Editing an antibody Fv against a bacterial FHA domain-containing protein

The target was a bacterial FHA domain-containing protein, possibly a single domain of it. The site comprised several strands and their neighbouring loops. All structures and outcomes here were computed predictions, and none was tested by experiment.

Target sequence: MSTAAVMSSGFPGPDRRRHRVYVTRNTEYHFRDGFCVAVRDRRTGDFLRGHLALRRRIHGGLKFYLNGAIVPNPGDPQPGEALYFAYEGRDLVTSPLERVDRPEKVLVESYPPLS

Starting Fv: VH: EVQLVESGGGLVQPGGSLRLSCAASGFPFGFAAMNWVRQAPGKGLEWVGEILSKSGGYTTHYAESVKGRFTISRDDSKNSLYLQMNSLKTEDTAVYYCARSYLYDDGRGYAVIILDPWGQGTTVTVSS VL: DIVMTQTPLSLSVTPGQPASISCKSSQSLLDSNGATQLNWVLQKPGQSPQRLIYEVSNRFSGVPDRFSGSGSGTDFTLKISRVEAEDVGVYYCMQGLTLITFGQGTKLEIK

Numbering is sequential along each chain. Binder residues carry VH or VL, and all others belong to the target. At the start, CDR-H3 paired backbone to backbone with D91 and V93, CDR-H2 met G89 and R90, and CDR-H1 lay against H59 and Y84. VL contributed little beyond VL R51 resting on F64.

The first variant combined VH F31L in CDR-H1 with VH R108L in CDR-H3. The phenylalanine had rested on H59, and the arginine had sat near the similarly charged R43. With these edits, the binder likely ranked above the starting design. VH L31 touched both H59 and A86, and VH L108 lay against N26. Relief of charge repulsion or a better fit of the smaller VH L31 may have helped. This variant became the current lead.

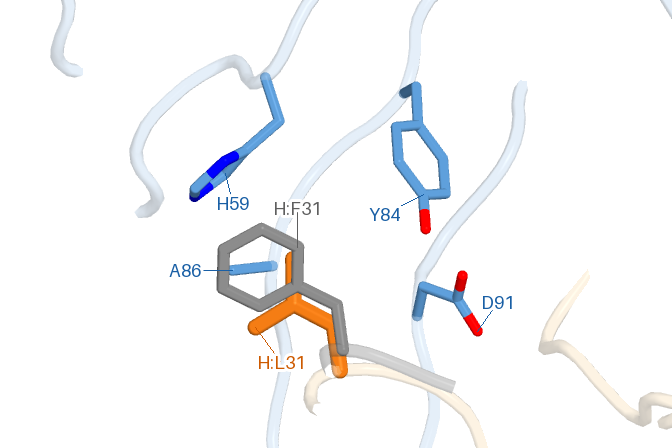
VH F31L near H59, Y84, A86 and D91, with the old side chain gray, the new one orange and target residues blue. In every panel, a dashed line is a polar contact in that particular model; the text follows the consensus of the predictions, so the two can differ.

VH D105K and VH P117L both altered CDR-H3. The aspartate had hydrogen-bonded to H51 and paired with the V93 backbone, while the proline had touched I70. The predicted effect was much weaker binding. The binder could not be placed reliably, so no contacts explained this, although reversing the charge beside H51 was a plausible cause.

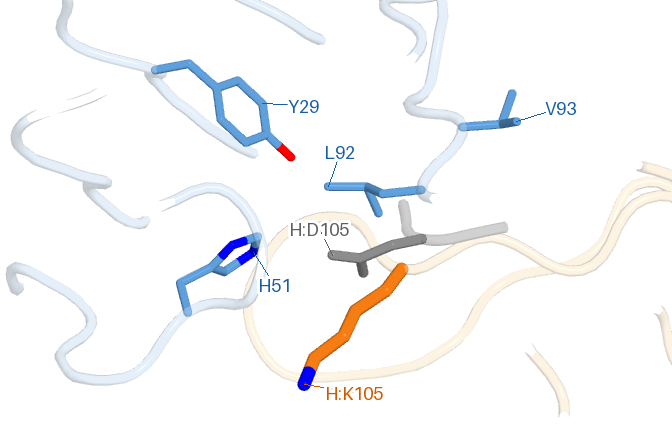
VH D105K with Y29, H51, L92 and V93.

VH L31F restored the phenylalanine, alongside VH G109S in CDR-H3. The leucine had touched H59 and A86, and the glycine had grazed H51. Affinity was estimated to be far lower than that of the current lead. VH F31 kept both partners, VH S109 made no lasting contact, and VH S55 lost its hydrogen bond to the Y87 backbone. These modest changes did not explain so large a drop.

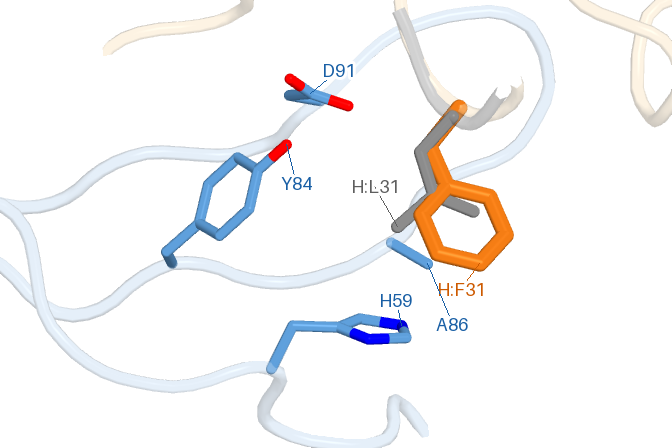
VH L31F with H59, Y84, A86 and D91.

VH A32S in CDR-H1 came with VH S53K in CDR-H2. The alanine had brushed G89 and D91, while the serine had held G89 through packing and hydrogen bonds. The complex was predicted to form far less readily, and no dependable arrangement emerged. A long lysine may not have fitted where serine had sat so close to the target backbone.

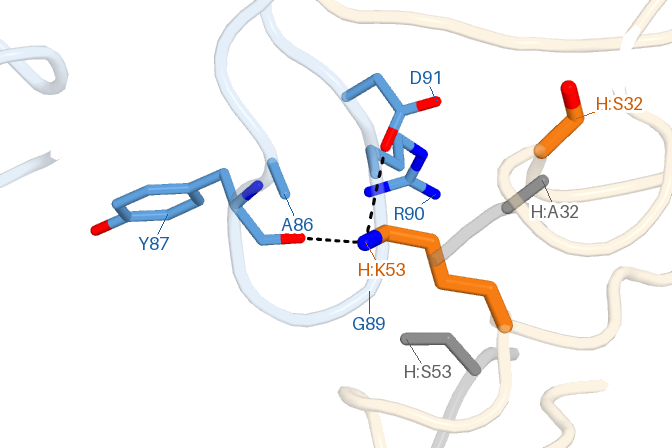
VH S53K and VH A32S with Y87, G89, R90 and D91.

VH L52I and VH Y102F were conservative edits in CDR-H2 and CDR-H3. The leucine had rested on G89, and the tyrosine on D91 and V93. With both, the binder likely ranked far below the current lead. VH I52 added contact with R90, but VH F102 lost D91, and the backbone bonds from VH S53 to G89 and VH V2 to I70 disappeared. Earlier side-chain branching or the missing hydroxyl may have shifted the binder, at a cost that new contacts elsewhere did not repay.

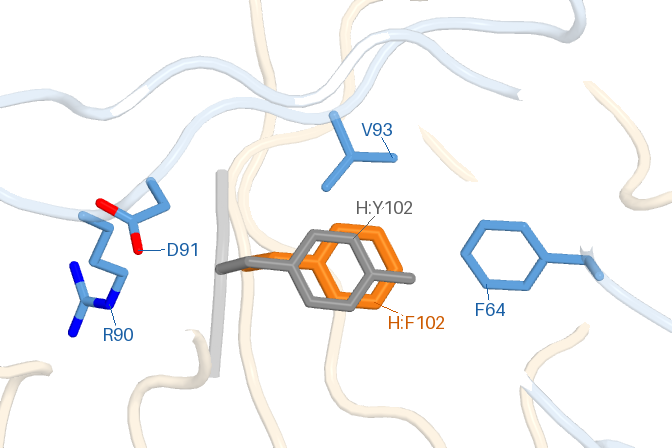
VH Y102F with F64, R90, D91 and V93.

VH D105P and VH G107R replaced the aspartate that bonded to H51 and V93 and a CDR-H3 glycine whose backbone bonded to T27 and H51. The expected effect was much weaker binding. Those hydrogen bonds vanished, as did one from VH D106 to N26. The proline lay on H51 and T94, and the arginine on N26, close to R43. Proline's lack of an amide hydrogen and repulsion between the arginines could both have contributed.

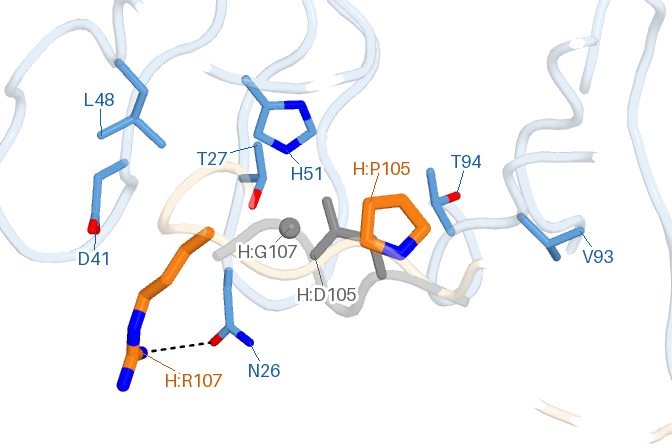
VH G107R and VH D105P with N26, T27, H51, V93 and T94.

VH G26P in CDR-H1 and VH A111D in CDR-H3 changed residues that had only skimmed P72 and L52, respectively. Estimated affinity was lower than that of the current lead. The proline remained marginal, the aspartate pressed against L52, and VH Q3 took over from VH V2 at I70. Setting a charge against a hydrophobic leucine, or displacing the start of the chain, may have been costly.

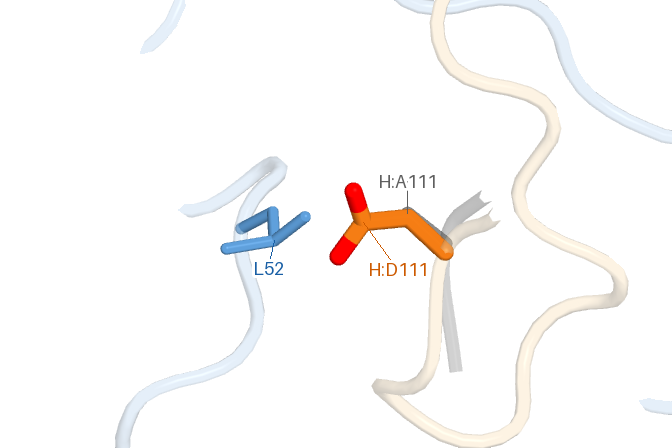
VH A111D with L52.

VH S101D and VH L103Q lay in CDR-H3. The serine had hydrogen-bonded to R90, and the leucine had nestled among Y87, R90 and L92 while its backbone paired with D91 and V93. The complex was predicted to form much less readily. VH D101 gained a salt bridge to R90 and VH Q103 kept the leucine's partners, so contacts alone did not explain the result. Stripping water from the more polar side chains may have cost more than the bridge returned.

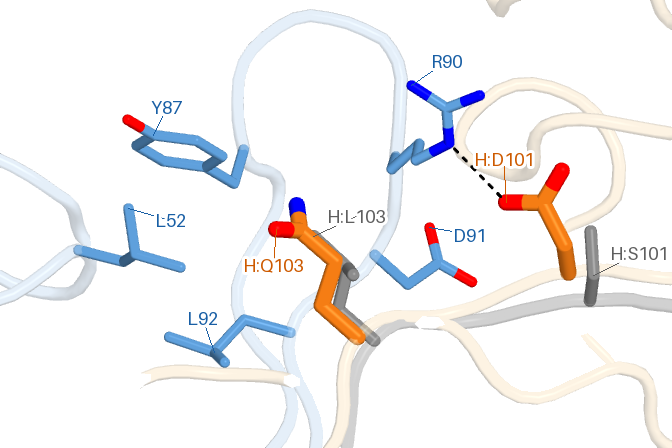
VH L103Q and VH S101D with Y87, R90, D91 and L92.

VH D105N and VH G107N revisited the pair that had hydrogen-bonded to H51, V93 and T27. With two asparagines, the binder likely ranked far below the current lead. VH N105 kept its bonds and added others to Y29 and S95, whereas VH N107 touched N26 and lost the backbone bonds to T27 and H51. The loop may have needed the aspartate's charge or a backbone shape that glycine adopts more easily.

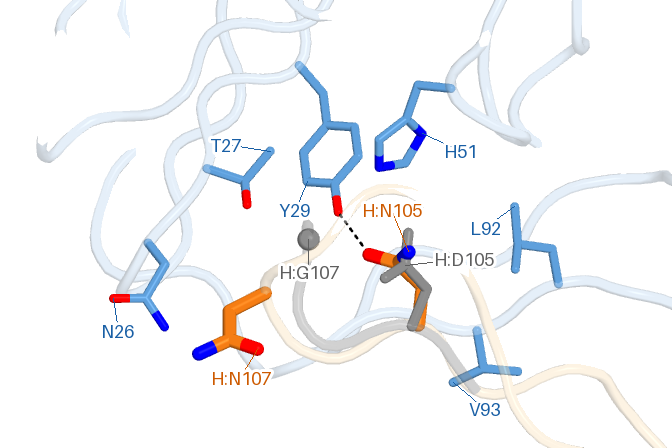
VH D105N and VH G107N with N26, T27, Y29, H51 and V93.

VH A33W in CDR-H1 and VH I113T in CDR-H3 changed two residues that had both leaned on R90. The computed effect was far weaker binding, and the modelled complex was too uncertain to read. Tryptophan may have crowded R90, while threonine would have offered it less nonpolar surface.

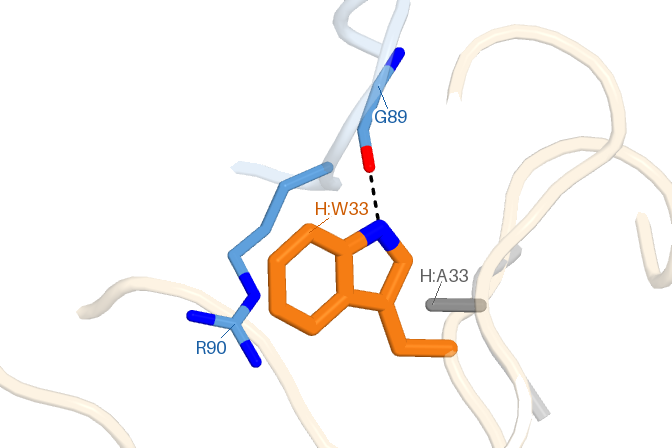
VH A33W with G89 and R90.

VH F29S in CDR-H1 was paired with VH L108F. The old phenylalanine had made no persistent target contact, and the leucine had touched N26. Affinity was estimated to be higher than that of the current lead. VH F108 stayed on N26 and VH S29 remained uninvolved, but VH F27 now reached L62, P72 and Y84. Some contacts went, including VH P28 with Y84 and the VH S101 hydrogen bond to R90. A rearranged CDR-H1 may have supplied the gain, though neither edit was tested alone. Both were carried forward.

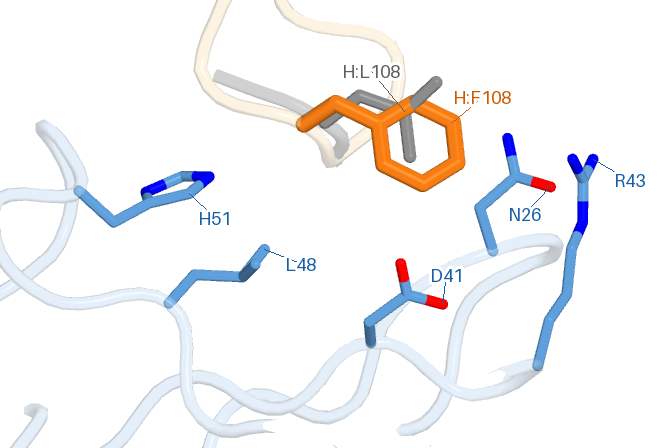
VH L108F with N26, D41, R43, L48 and H51.

VH G26M and VH Y102D replaced the glycine at the edge of P72 and the tyrosine lying on D91 and V93. The complex was expected to form far less readily than with the current lead. The methionine only brushed I70 and P72, and VH F27 left L62 and Y84. VH D102 kept V93 but placed a negative charge beside D91, which probably repelled it.

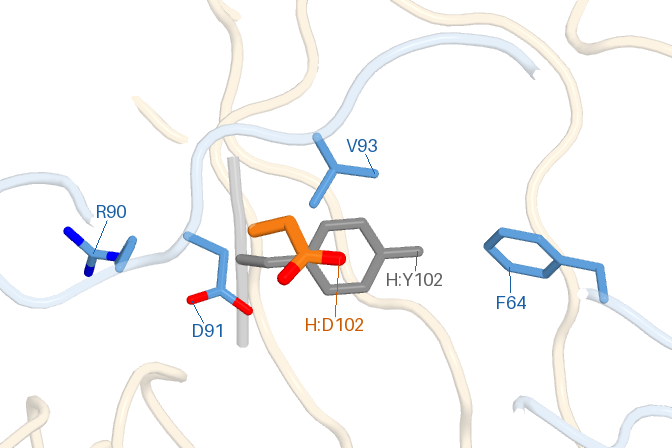
VH Y102D with F64, R90, D91 and V93.

VH G107F and VH F108K changed the glycine bonded to T27 and H51 and the phenylalanine on N26. With these edits, the binder likely ranked below the current lead. VH F107 took over N26 without the glycine's backbone bonds, and VH K108 lay against L48. Every replacement of this glycine had lost those bonds, suggesting that they mattered, although each came with a second edit.

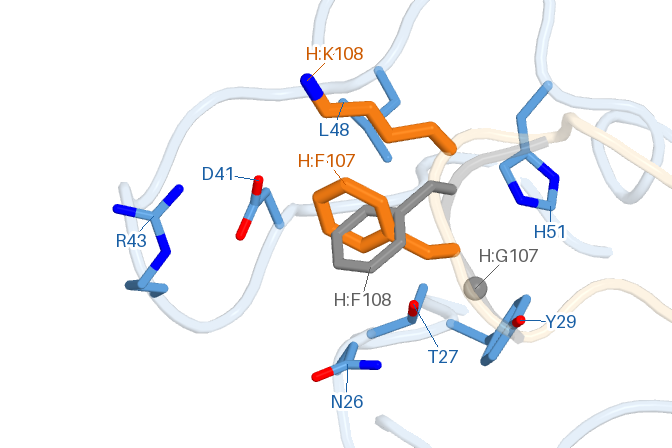
VH F108K and VH G107F with N26, T27, R43, L48 and H51.

VH R100Y, at the base of CDR-H3, came with VH F108R. The old arginine had formed a salt bridge with D91, and the phenylalanine had touched N26. Binding was predicted to be about as strong as before, and the current lead was retained. VH Y100 hydrogen-bonded to D91, VH R108 found no stable partner, and VH G107 lost its bond to H51. The salt bridge seemed replaceable, though opposing effects could have cancelled.

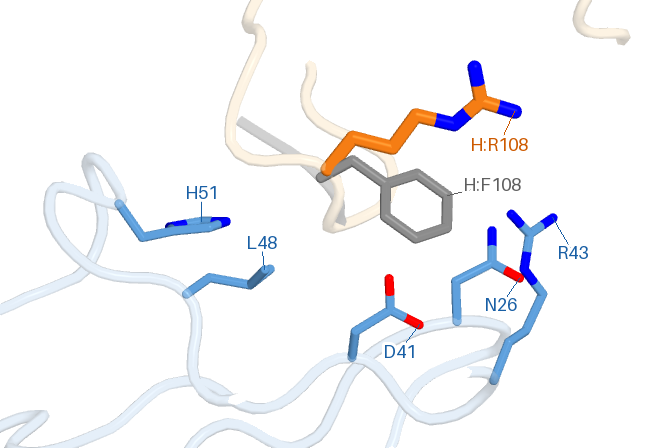
VH F108R with N26, D41, R43, L48 and H51.

VH S101E and VH P117W replaced a serine that by then only grazed R90 and D91, and the proline on I70. Estimated affinity fell far below that of the current lead. VH E101 formed a salt bridge with R90, but the tryptophan made no consistent contact, and packing was lost between VH E1 and A69, VH V2 and I70, and VH F27 and L62. The bulky ring may have dislodged that edge of the interface, or the acid may have fitted poorly despite its bridge.

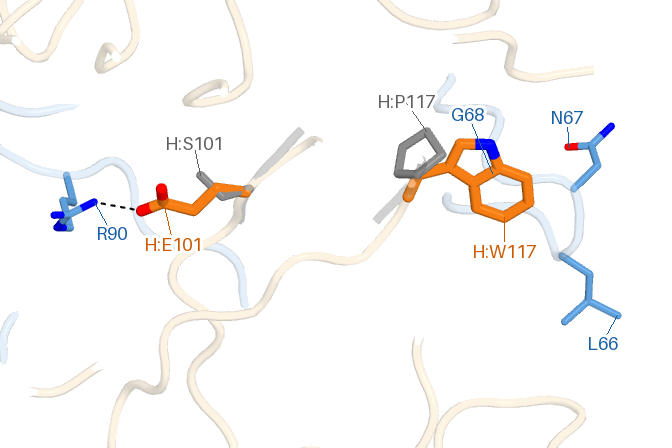
VH P117W and VH S101E with L66, N67, G68 and R90, the old binder overlaid on the new pose.

VH A32T was combined with VH R100Y. The alanine had lightly touched D91, the arginine's salt-bridge partner. The complex was predicted to form more readily than with the current lead. VH T32 pressed against D91 and hydrogen-bonded to its backbone, while VH Y100 had no regular contact. VH A33 gained a backbone bond to G89, and VH S101 and VH I113 engaged R90, though some packing elsewhere was lost. Threonine probably improved the fit around this loop, perhaps helped by the arginine's removal. Both edits were kept.

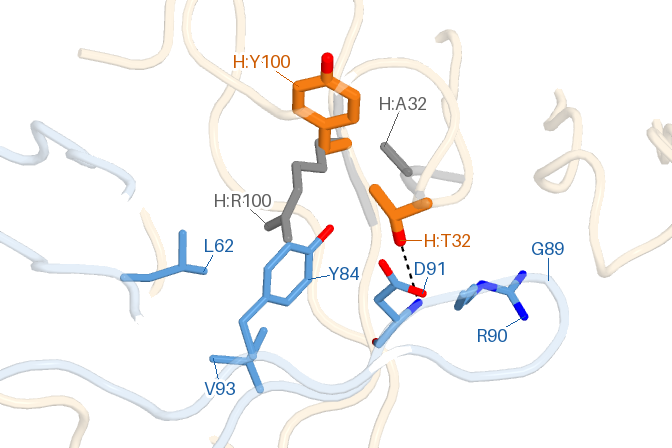
VH A32T and VH R100Y with Y84, G89, R90 and D91.

VH L31F was tried with VH I113L. The leucine had rested on H59 and Y84, and the isoleucine on R90. With this pair, the binder likely ranked below the current lead. VH F31 touched L62, Y84 and D91 but left H59, and VH L113 stayed on R90. VH F27 lost Y84, and VH S101 lost its bond to R90. The larger ring may have competed with VH F27, or the new leucine may have unsettled R90.

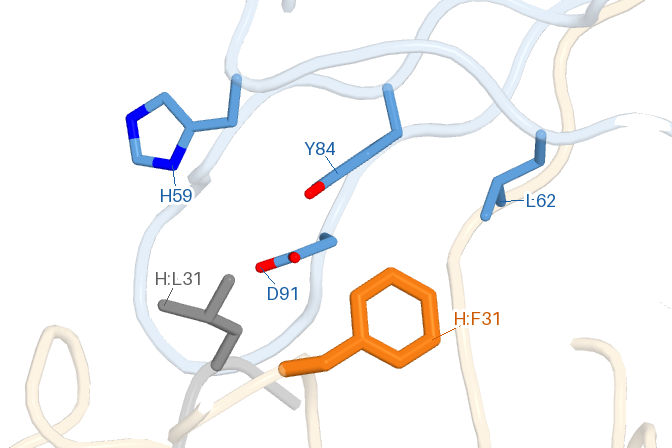
VH L31F with H59, L62, Y84 and D91.

The best design overall differed from the start by VH F29S, VH F31L, VH A32T, VH R100Y and VH R108F. It was predicted to bind far better than the starting Fv, with a confidently modelled interface.

Final Fv: VH: EVQLVESGGGLVQPGGSLRLSCAASGFPSGLTAMNWVRQAPGKGLEWVGEILSKSGGYTTHYAESVKGRFTISRDDSKNSLYLQMNSLKTEDTAVYYCAYSYLYDDGFGYAVIILDPWGQGTTVTVSS VL: DIVMTQTPLSLSVTPGQPASISCKSSQSLLDSNGATQLNWVLQKPGQSPQRLIYEVSNRFSGVPDRFSGSGSGTDFTLKISRVEAEDVGVYYCMQGLTLITFGQGTKLEIK

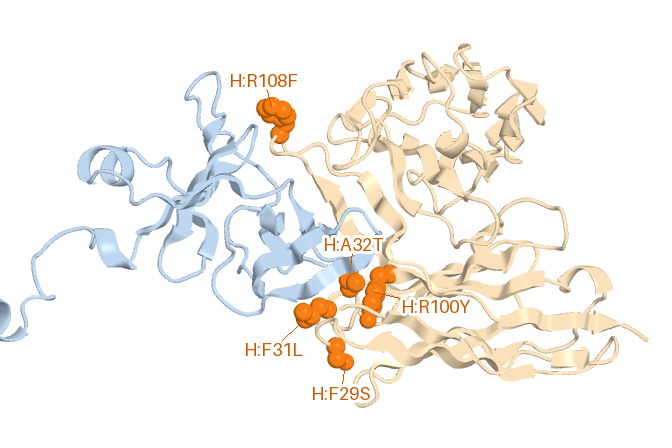
The whole final complex, with the target pale blue, the binder pale orange and side chains that differ from the start as orange spheres.

The predictions favored a binder that paired its CDR-H3 backbone with D91 and V93 and closely enclosed the loop from G89 to D91. In CDR-H3, that meant tyrosine at VH 102, hydrophobic leucine at VH 103, aspartate at VH 105 beside H51, and glycine at VH 107. Around the target loop, they favored small residues (VH T32, VH A33, VH S53 and VH S101), with VH I113 against R90. The salt bridges from VH E50 to R90 and VH D106 to R25 were present in both the starting and final designs, but were never probed. Nonpolar packing completed the interface, with VH F27 and VH L31 near Y84, and VH V2 and VH P117 on I70. VH 108 appeared more tolerant.

The predictions disfavored like charges beside D91 or R43, bulk at VH 33, VH 53 or VH 117, a return to phenylalanine at VH 31, and polar replacements against L52 or L92. Variants with an acid at VH 101 fared poorly despite a new salt bridge, so added contacts alone were a weak guide. Because every variant carried two edits, each of these single-position preferences remained an inference.